# Shaping a minibinder for a carboxypeptidase-like target

The target is cytosolic carboxypeptidase 1-like from Diaphorina citri.

Target sequence: GLIEFCTRVLKKTPYFYCDFHGHSLKKNIFLYGCSSQESWLSSDKCRVENQVEFRMLSRLLEQCALSFDPKSSHYKIERSKESTARITIWREYGVVRSYTMES

Starting binder: MSEEERELREFMESLQEIARRHDVEIHLAFNPDGNSVSALFSPEDPPAEPLKLLDVFRELLRRQ

Structure prediction before any mutation:
Amino acid sequence: GLIEFCTRVLKKTPYFYCDFHGHSLKKNIFLYGCSSQESWLSSDKCRVENQVEFRMLSRLLEQCALSFDPKSSHYKIERSKESTARITIWREYGVVRSYTMES
Amino acid sequence: MSEEERELREFMESLQEIARRHDVEIHLAFNPDGNSVSALFSPEDPPAEPLKLLDVFRELLRRQ
Repeated sequence: GLIEFCTRVLKKTPYFYCDFHGHSLKKNIFLYGCSSQESWLSSDKCRVENQVEFRMLSRLLEQCALSFDPKSSHYKIERSKESTARITIWREYGVVRSYTMES
Repeated sequence: MSEEERELREFMESLQEIARRHDVEIHLAFNPDGNSVSALFSPEDPPAEPLKLLDVFRELLRRQ
């Protein structure tokens, strides 16, 4: 898929991933990110984690998007969401800035 | 094609054009379930380039 193409053909580690669930940013945007400290899996919590890097997009949205809802947003890694691209890309490819944007 | 699919395609095209204008390498895929676009950003240079990515999102938001 997309991530395999970038790593195998382009020989680059991705910097940022976002899955846009919706086609408009006009209203009710919220964001799921990834924090090792908010993971259901205890082994993730042993990771050293920069507390600024994974917050990049949410900080921008807080400053720039009237439609952004921080109360609906979180950085949890939930067991029920383990098959999502956001979490797979974060854990398996080391992409700190991995998001799902809902709108 | 449904209205939702057309709007999603237009969103994808806008994101690609904005990224191009800001010299941000972007790879997009329309997800087969029909309701989302996956975007992968691979900057040419090291960490100094996150500012360009933020500019992409600022412009995307401004156009909405």

All structures and binding effects here are computed rather than measured, so they may be mistaken.

## The binder's strands and the start of its second helix

Step 1. Would a binder with Phe11 to Met, Leu28 to Pro, Leu40 to Met and Gln64 to Leu be preferred over the starting sequence?

Prediction: No, the start binds better and remains the parent sequence, the best design so far. Met11 keeps target Phe20 but loses His23 and Leu25, and Leu64 cannot make glutamine's hydrogen bond to the target Leu25 backbone. Met40 still packs broadly, while Pro28 may disturb the binder's first strand. The individual costs cannot be separated.

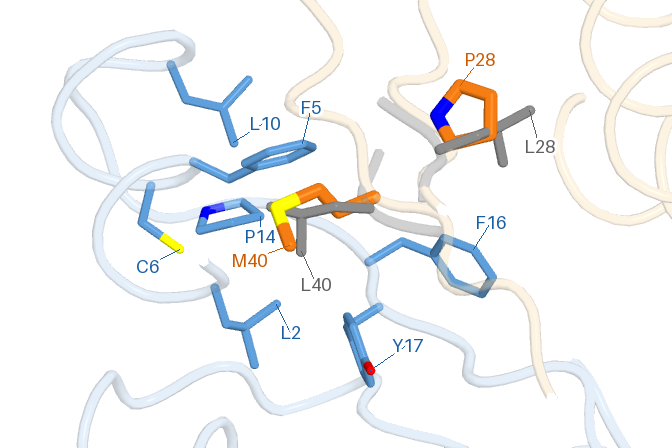
Leu40 to Met and Leu28 to Pro near target Leu2, Phe5 and Tyr17, with old side chains gray, new ones orange and target residues blue. These views use one predicted model apiece and draw its polar contacts as dashes; the description keeps to bonds found in a majority of the models.

Step 2. Is binding better after Leu15 to Val, Asn35 to Ser, Phe41 to Asp and Leu53 to Phe, or not?

Prediction: No, it is worse. The binder's second strand loses backbone hydrogen bonds at both ends, from position 35 to target Gly22 and from 41 to target Tyr15 and Phe16. The shorter Val15 no longer reaches target Phe20. Phe53 still meets target Tyr15 and Phe16, so weakened strand pairing seems a likelier cause.

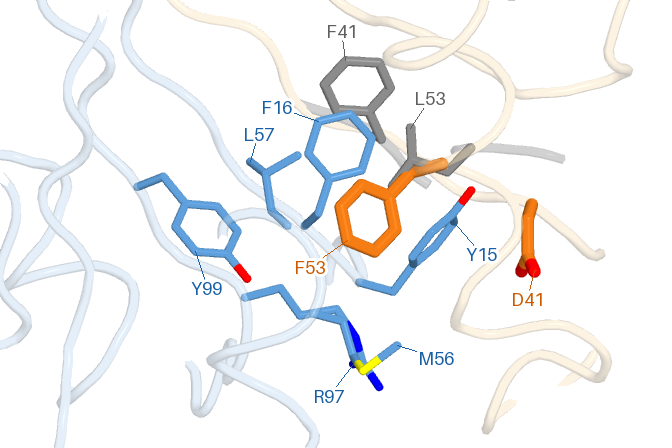
Leu53 to Phe and Phe41 to Asp near target Tyr15, Phe16, Met56 and Arg97.

Step 3. Does Pro46 to Glu improve or worsen binding?

Prediction: Neither; it looks neutral. Neither residue makes lasting contact with the target from this spot in the second helix, and the parent sequence stays.

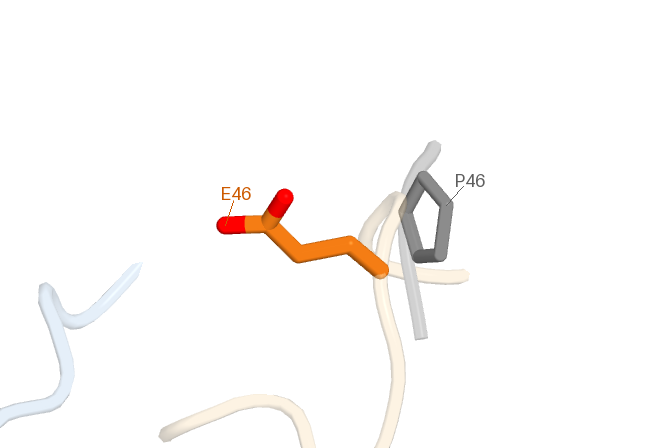
Pro46 to Glu, with no target residue close enough to draw.

Step 4. Would a variant with Ser38 to Arg and Phe57 to Ile be preferred over the parent sequence?

Prediction: Yes, it binds better, and both edits carry forward. On the second strand, Ser38 hydrogen-bonds to target Tyr17; the longer, positive Arg38 lies against that ring and forms a salt bridge with target Asp19. In the second helix, Ile57 gives up target Phe16 and Phe20. The salt bridge plausibly outweighs that loss, though neither edit is tested alone.

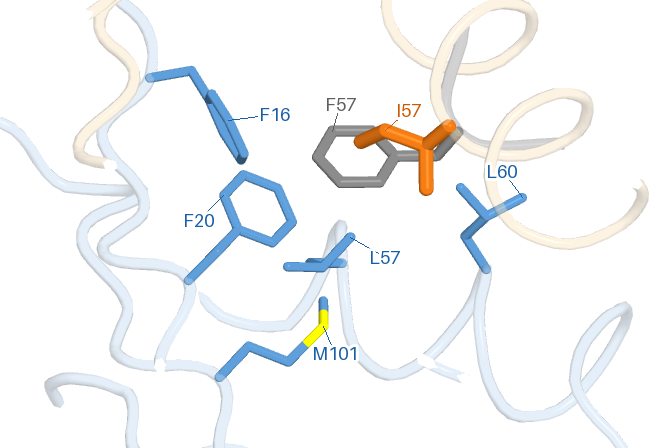
Phe57 to Ile near target Phe16, Phe20, Leu57 and Leu60.

## Around the connecting loop and second helix

Step 5. Is binding better after Ser42 to Phe, or not?

Prediction: Better, yes, and Phe42 joins the parent sequence. Serine only grazes the target from this loop, whereas the ring rests against target Cys6, Lys12, Thr13 and Pro14. It probably buries surface that the small polar side chain leaves open.

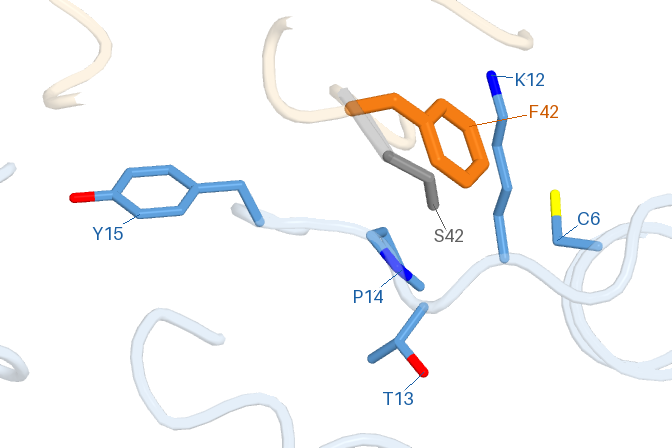
Ser42 to Phe beside target Cys6, Lys12, Thr13 and Pro14.

Step 6. Does Leu54 to Gly improve or worsen binding?

Prediction: It worsens it greatly. Leu54 sits against target Met56, while glycine merely brushes target Leu60. Removing the side chain probably costs hydrophobic burial, and glycine's flexibility may also loosen the second helix.

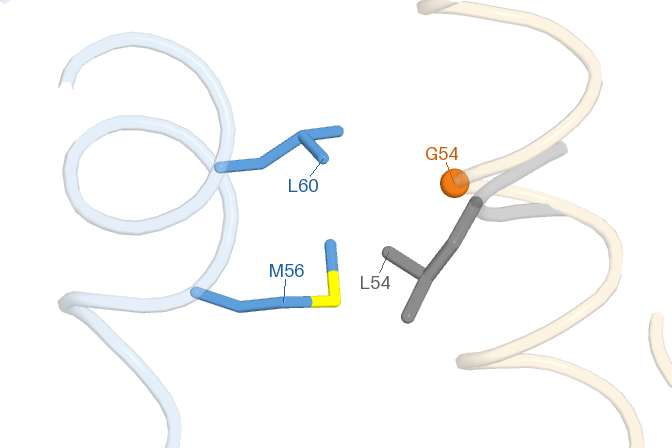
Leu54 to Gly near target Met56 and Leu60.

Step 7. Would His27 to Met with Leu61 to Ile engage the target better than the parent sequence?

Prediction: No, the parent sequence binds far better. Its His27, on the first strand, touches target Leu2 and Cys6, and its Leu61 meets target Leu25, Leu61 and Ala65. The variant cannot be placed reliably on the target, so contacts do not reveal which edit matters.

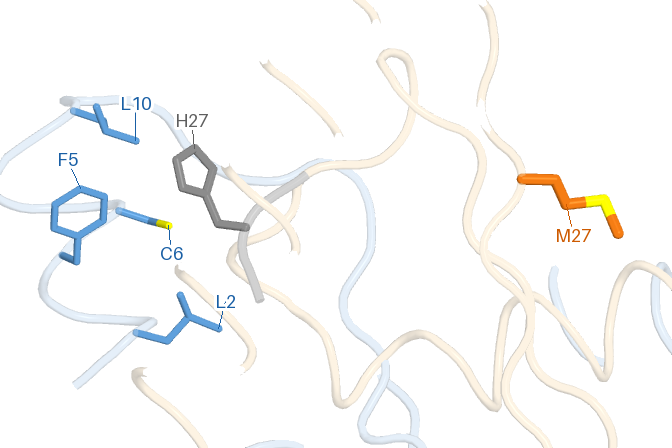
His27 to Met, overlaid on the earlier pose near target Leu2, Phe5, Cys6 and Leu10.

Step 8. Is binding better after Pro43 to Ala, or not?

Prediction: Not better; about the same, so Pro43 stays. Both loop residues contact target Tyr15. Alanine has the backbone NH that proline lacks and adds a backbone hydrogen bond with target Thr13, but extra flexibility may offset it.

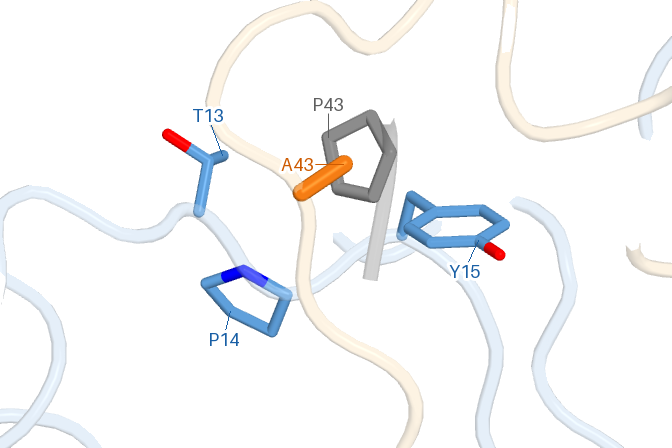
Pro43 to Ala beside target Thr13, Pro14 and Tyr15.

## The paired strand and its neighbors

Step 9. Do Glu7 to Asn, His27 to Leu, Arg38 to Tyr and Leu40 to Glu improve or worsen binding?

Prediction: They worsen it sharply, leaving no dependable bound structure. Judging from the parent sequence, Tyr38 would forfeit the salt bridge to target Asp19, and Glu40 would bring charge into the largely nonpolar patch of target Leu2, Cys6, Pro14 and Tyr17. The other edits may disturb contacts with target His23 and Leu2.

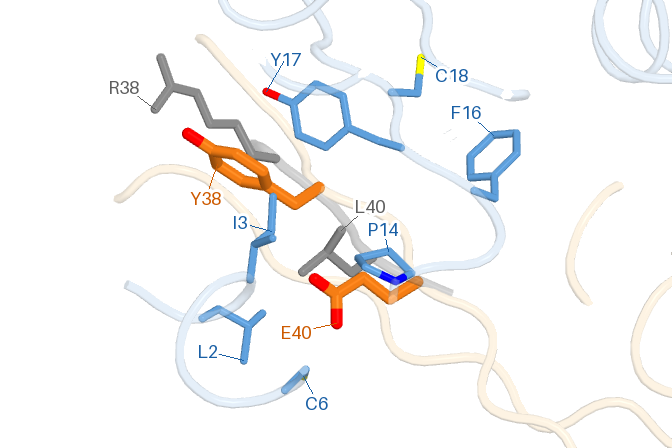
Leu40 to Glu and Arg38 to Tyr with target Leu2, Cys6, Pro14 and Tyr17.

Step 10. Would a variant with Ala29 to Gln, Leu40 to Tyr, Glu49 to Met and Ile57 to Phe be preferred over the parent sequence?

Prediction: Yes, it binds better, and all four edits carry forward. Gln29 settles against target Leu2, which alanine hardly reaches. Tyr40 trades target Cys6 for Ile3 and Ile89, and Met49 finds target Tyr15 where glutamate has no regular partner. The restored Phe57 regains target Phe16 and Phe20. Fuller nonpolar packing probably explains the gain, but no single edit can claim it.

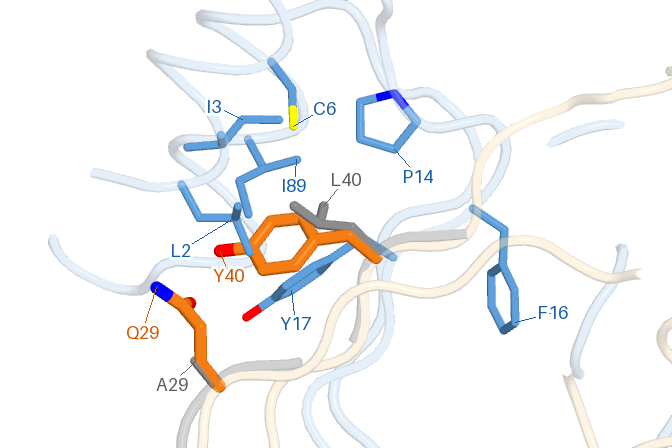
Leu40 to Tyr and Ala29 to Gln near target Leu2, Ile3, Tyr17 and Ile89.

Step 11. Is binding better after Asn35 to Lys and Phe41 to Gln, or not?

Prediction: No, it is much worse. Lys35 loses the backbone hydrogen bond to target Gly22, and binder Ser36 and Arg38 both let go of target Asp19, suggesting that this end of the strand shifts. Gln41 keeps its backbone pairing, though a polar amide may suit target Phe16 less well than a ring does.

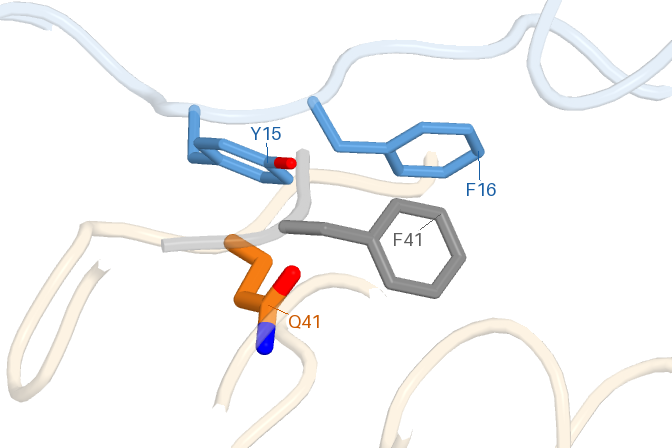
Phe41 to Gln beside target Tyr15 and Phe16.

Step 12. Do Leu8 to Trp, Arg38 to Gln, Phe41 to Tyr and Leu54 to Tyr improve or worsen binding?

Prediction: They worsen it greatly, even though Trp8 in the first helix adds contacts from target Phe20 through His23 and Tyr41 preserves the strand pairing. Neutral Gln38 hydrogen-bonds to target Tyr17 but loses the Asp19 salt bridge, and Tyr54 loses target Cys64. The missing charge pair is a plausible contributor.

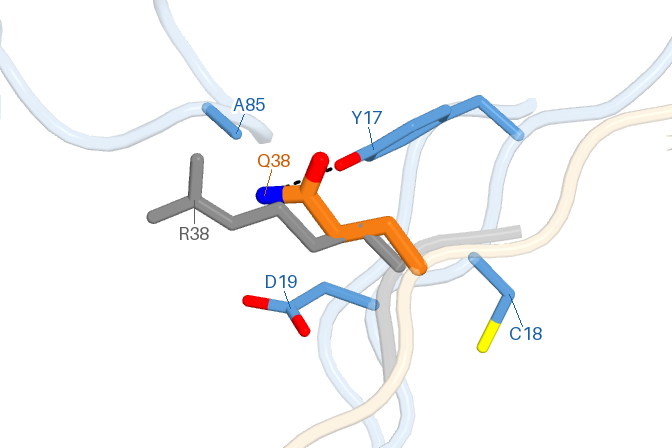
Arg38 to Gln near target Tyr17, Cys18, Asp19 and Ala85.

## The target's loops and helical face

Step 13. Would Glu7 to Ala with Asp23 to Gly be preferred over the parent sequence?

Prediction: No, the parent sequence binds far better, and the variant's placement is uncertain. Alanine cannot reproduce Glu7's hydrogen bond to target His23. Binder Asp23 has no stable target contact, so any effect of glycine may come through the binder's own loop.

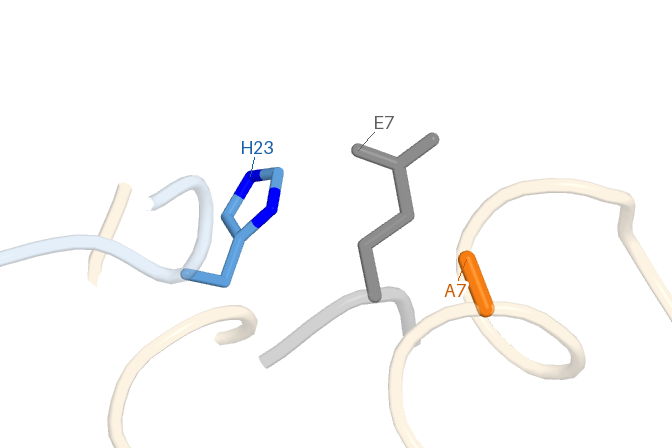
Glu7 to Ala, overlaid on the earlier pose beside target His23.

Step 14. Is binding better after Glu25 to Val and Asn35 to His, or not?

Prediction: No, it is far worse. Val25, in a binder loop, removes the salt bridge to target Lys12. His35 retains the backbone bond to target Gly22, yet binder Ser36 loses its hydrogen bond to target Asp19. Both polar losses may count.

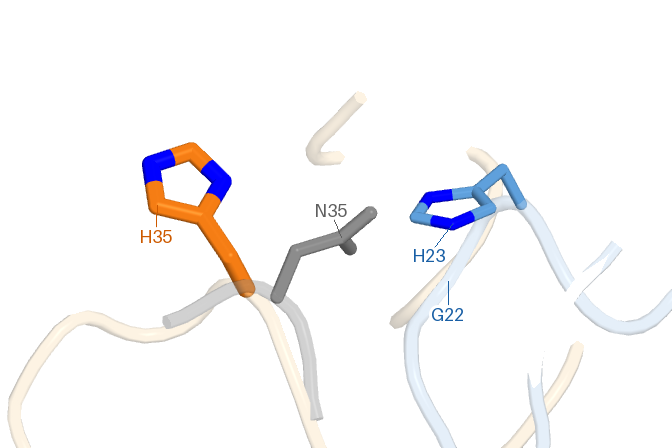
Asn35 to His beside target Gly22 and His23.

Step 15. Do Glu4 to Leu and Leu61 to Ile improve or worsen binding?

Prediction: Neither; the pair looks neutral and is not kept. Leu4 drops a hydrogen bond to target His23, while Ile61 preserves leucine's contacts with target Leu25, Cys64 and Ala65. This tolerance hints that Met27 is the problem in step 7, although the parent sequence differs.

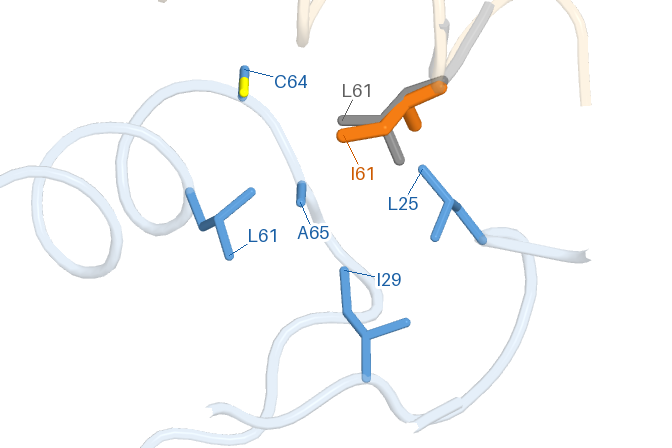
Binder Leu61 to Ile near target Leu25, Ile29, Cys64 and Ala65.

Step 16. Would Ala39 to Tyr with Phe57 to Trp be preferred over the parent sequence?

Prediction: No, the parent sequence binds much better. Tyr39 keeps its backbone bond to target Cys18, and Trp57 exchanges target Phe16 for Leu25, Leu61 and Met101. Both larger rings meet target Phe20, and crowding there may explain why the binder strand loses hydrogen bonds to target Gly22 and, through Ser36, to Asp19.

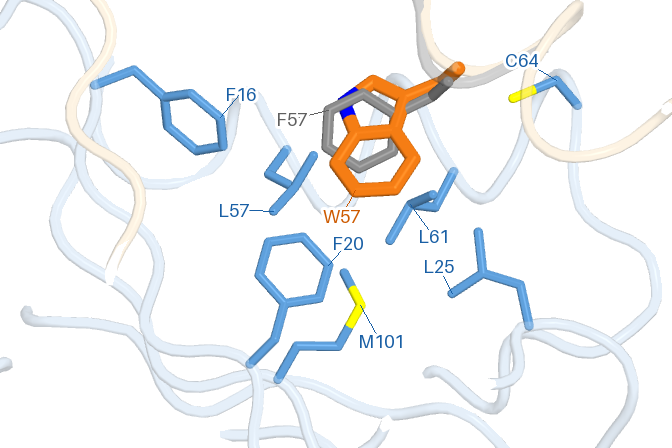
Phe57 to Trp among target Phe16, Phe20, Leu25, Leu61 and Met101.

Step 17. Is binding better after Pro46 to Glu and Leu54 to Glu, or not?

Prediction: No, it is far worse, with no trustworthy bound arrangement. Glu46 alone looks neutral in step 3, so suspicion falls on Glu54, which would put a charge where leucine nestles against target Leu60, Gln63 and Cys64.

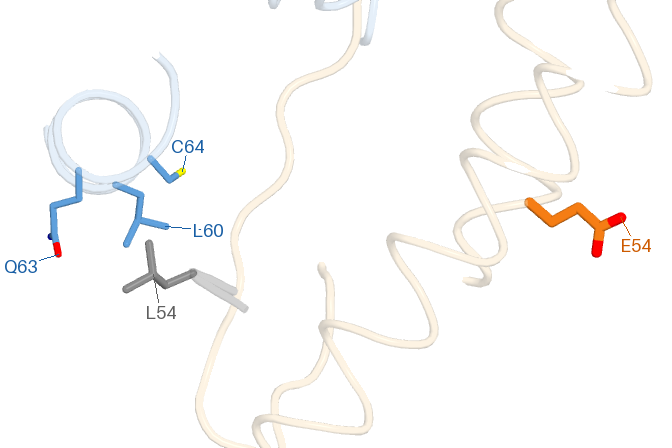
Leu54 to Glu, overlaid on the earlier pose near target Leu60, Gln63 and Cys64.

## The whole interface

The best design comes from step 10 and is predicted to bind far better than the start, with a confidently modelled interface. It carries Ala29 to Gln, Ser38 to Arg, Leu40 to Tyr, Ser42 to Phe and Glu49 to Met.

Final binder: MSEEERELREFMESLQEIARRHDVEIHLQFNPDGNSVRAYFFPEDPPAMPLKLLDVFRELLRRQ

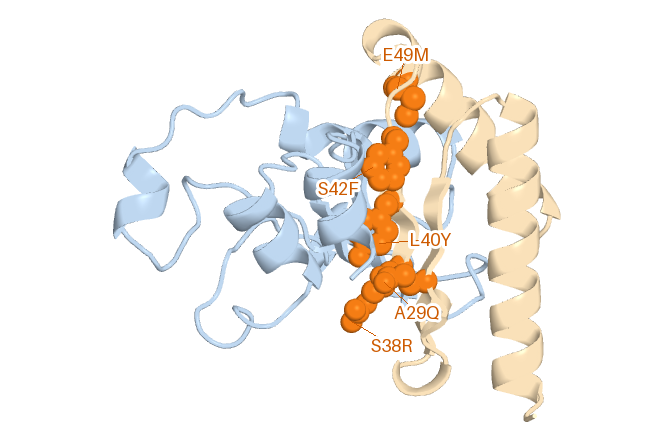
The final complex, with the target pale blue, the binder pale orange and side chains that differ from the start as orange spheres.

The predictions favor a binder strand, residues 35 to 41, whose backbone pairs with the target from Tyr15 to Gly22. Along it they favor Asn35, a positive Arg38 facing target Asp19, a small Ala39, and aromatic Tyr40 and Phe41. The next residue, Phe42, gives the only gain traced to a single edit.

Around that strand, they favor nonpolar binder side chains: Phe11, Leu15 and Phe57 on target Phe20, Met49 on target Tyr15, Leu54 against the target helix, and leucine or isoleucine at 61. They also favor keeping binder Glu7, Glu25 and His27 beside target His23, Lys12 and Leu2, respectively.

They disfavor glycine at 54 and, on the less certain evidence of combined edits, acidic residues at 40, 41 or 54, loss of either salt bridge, and bulkier rings at 39 and 57 together.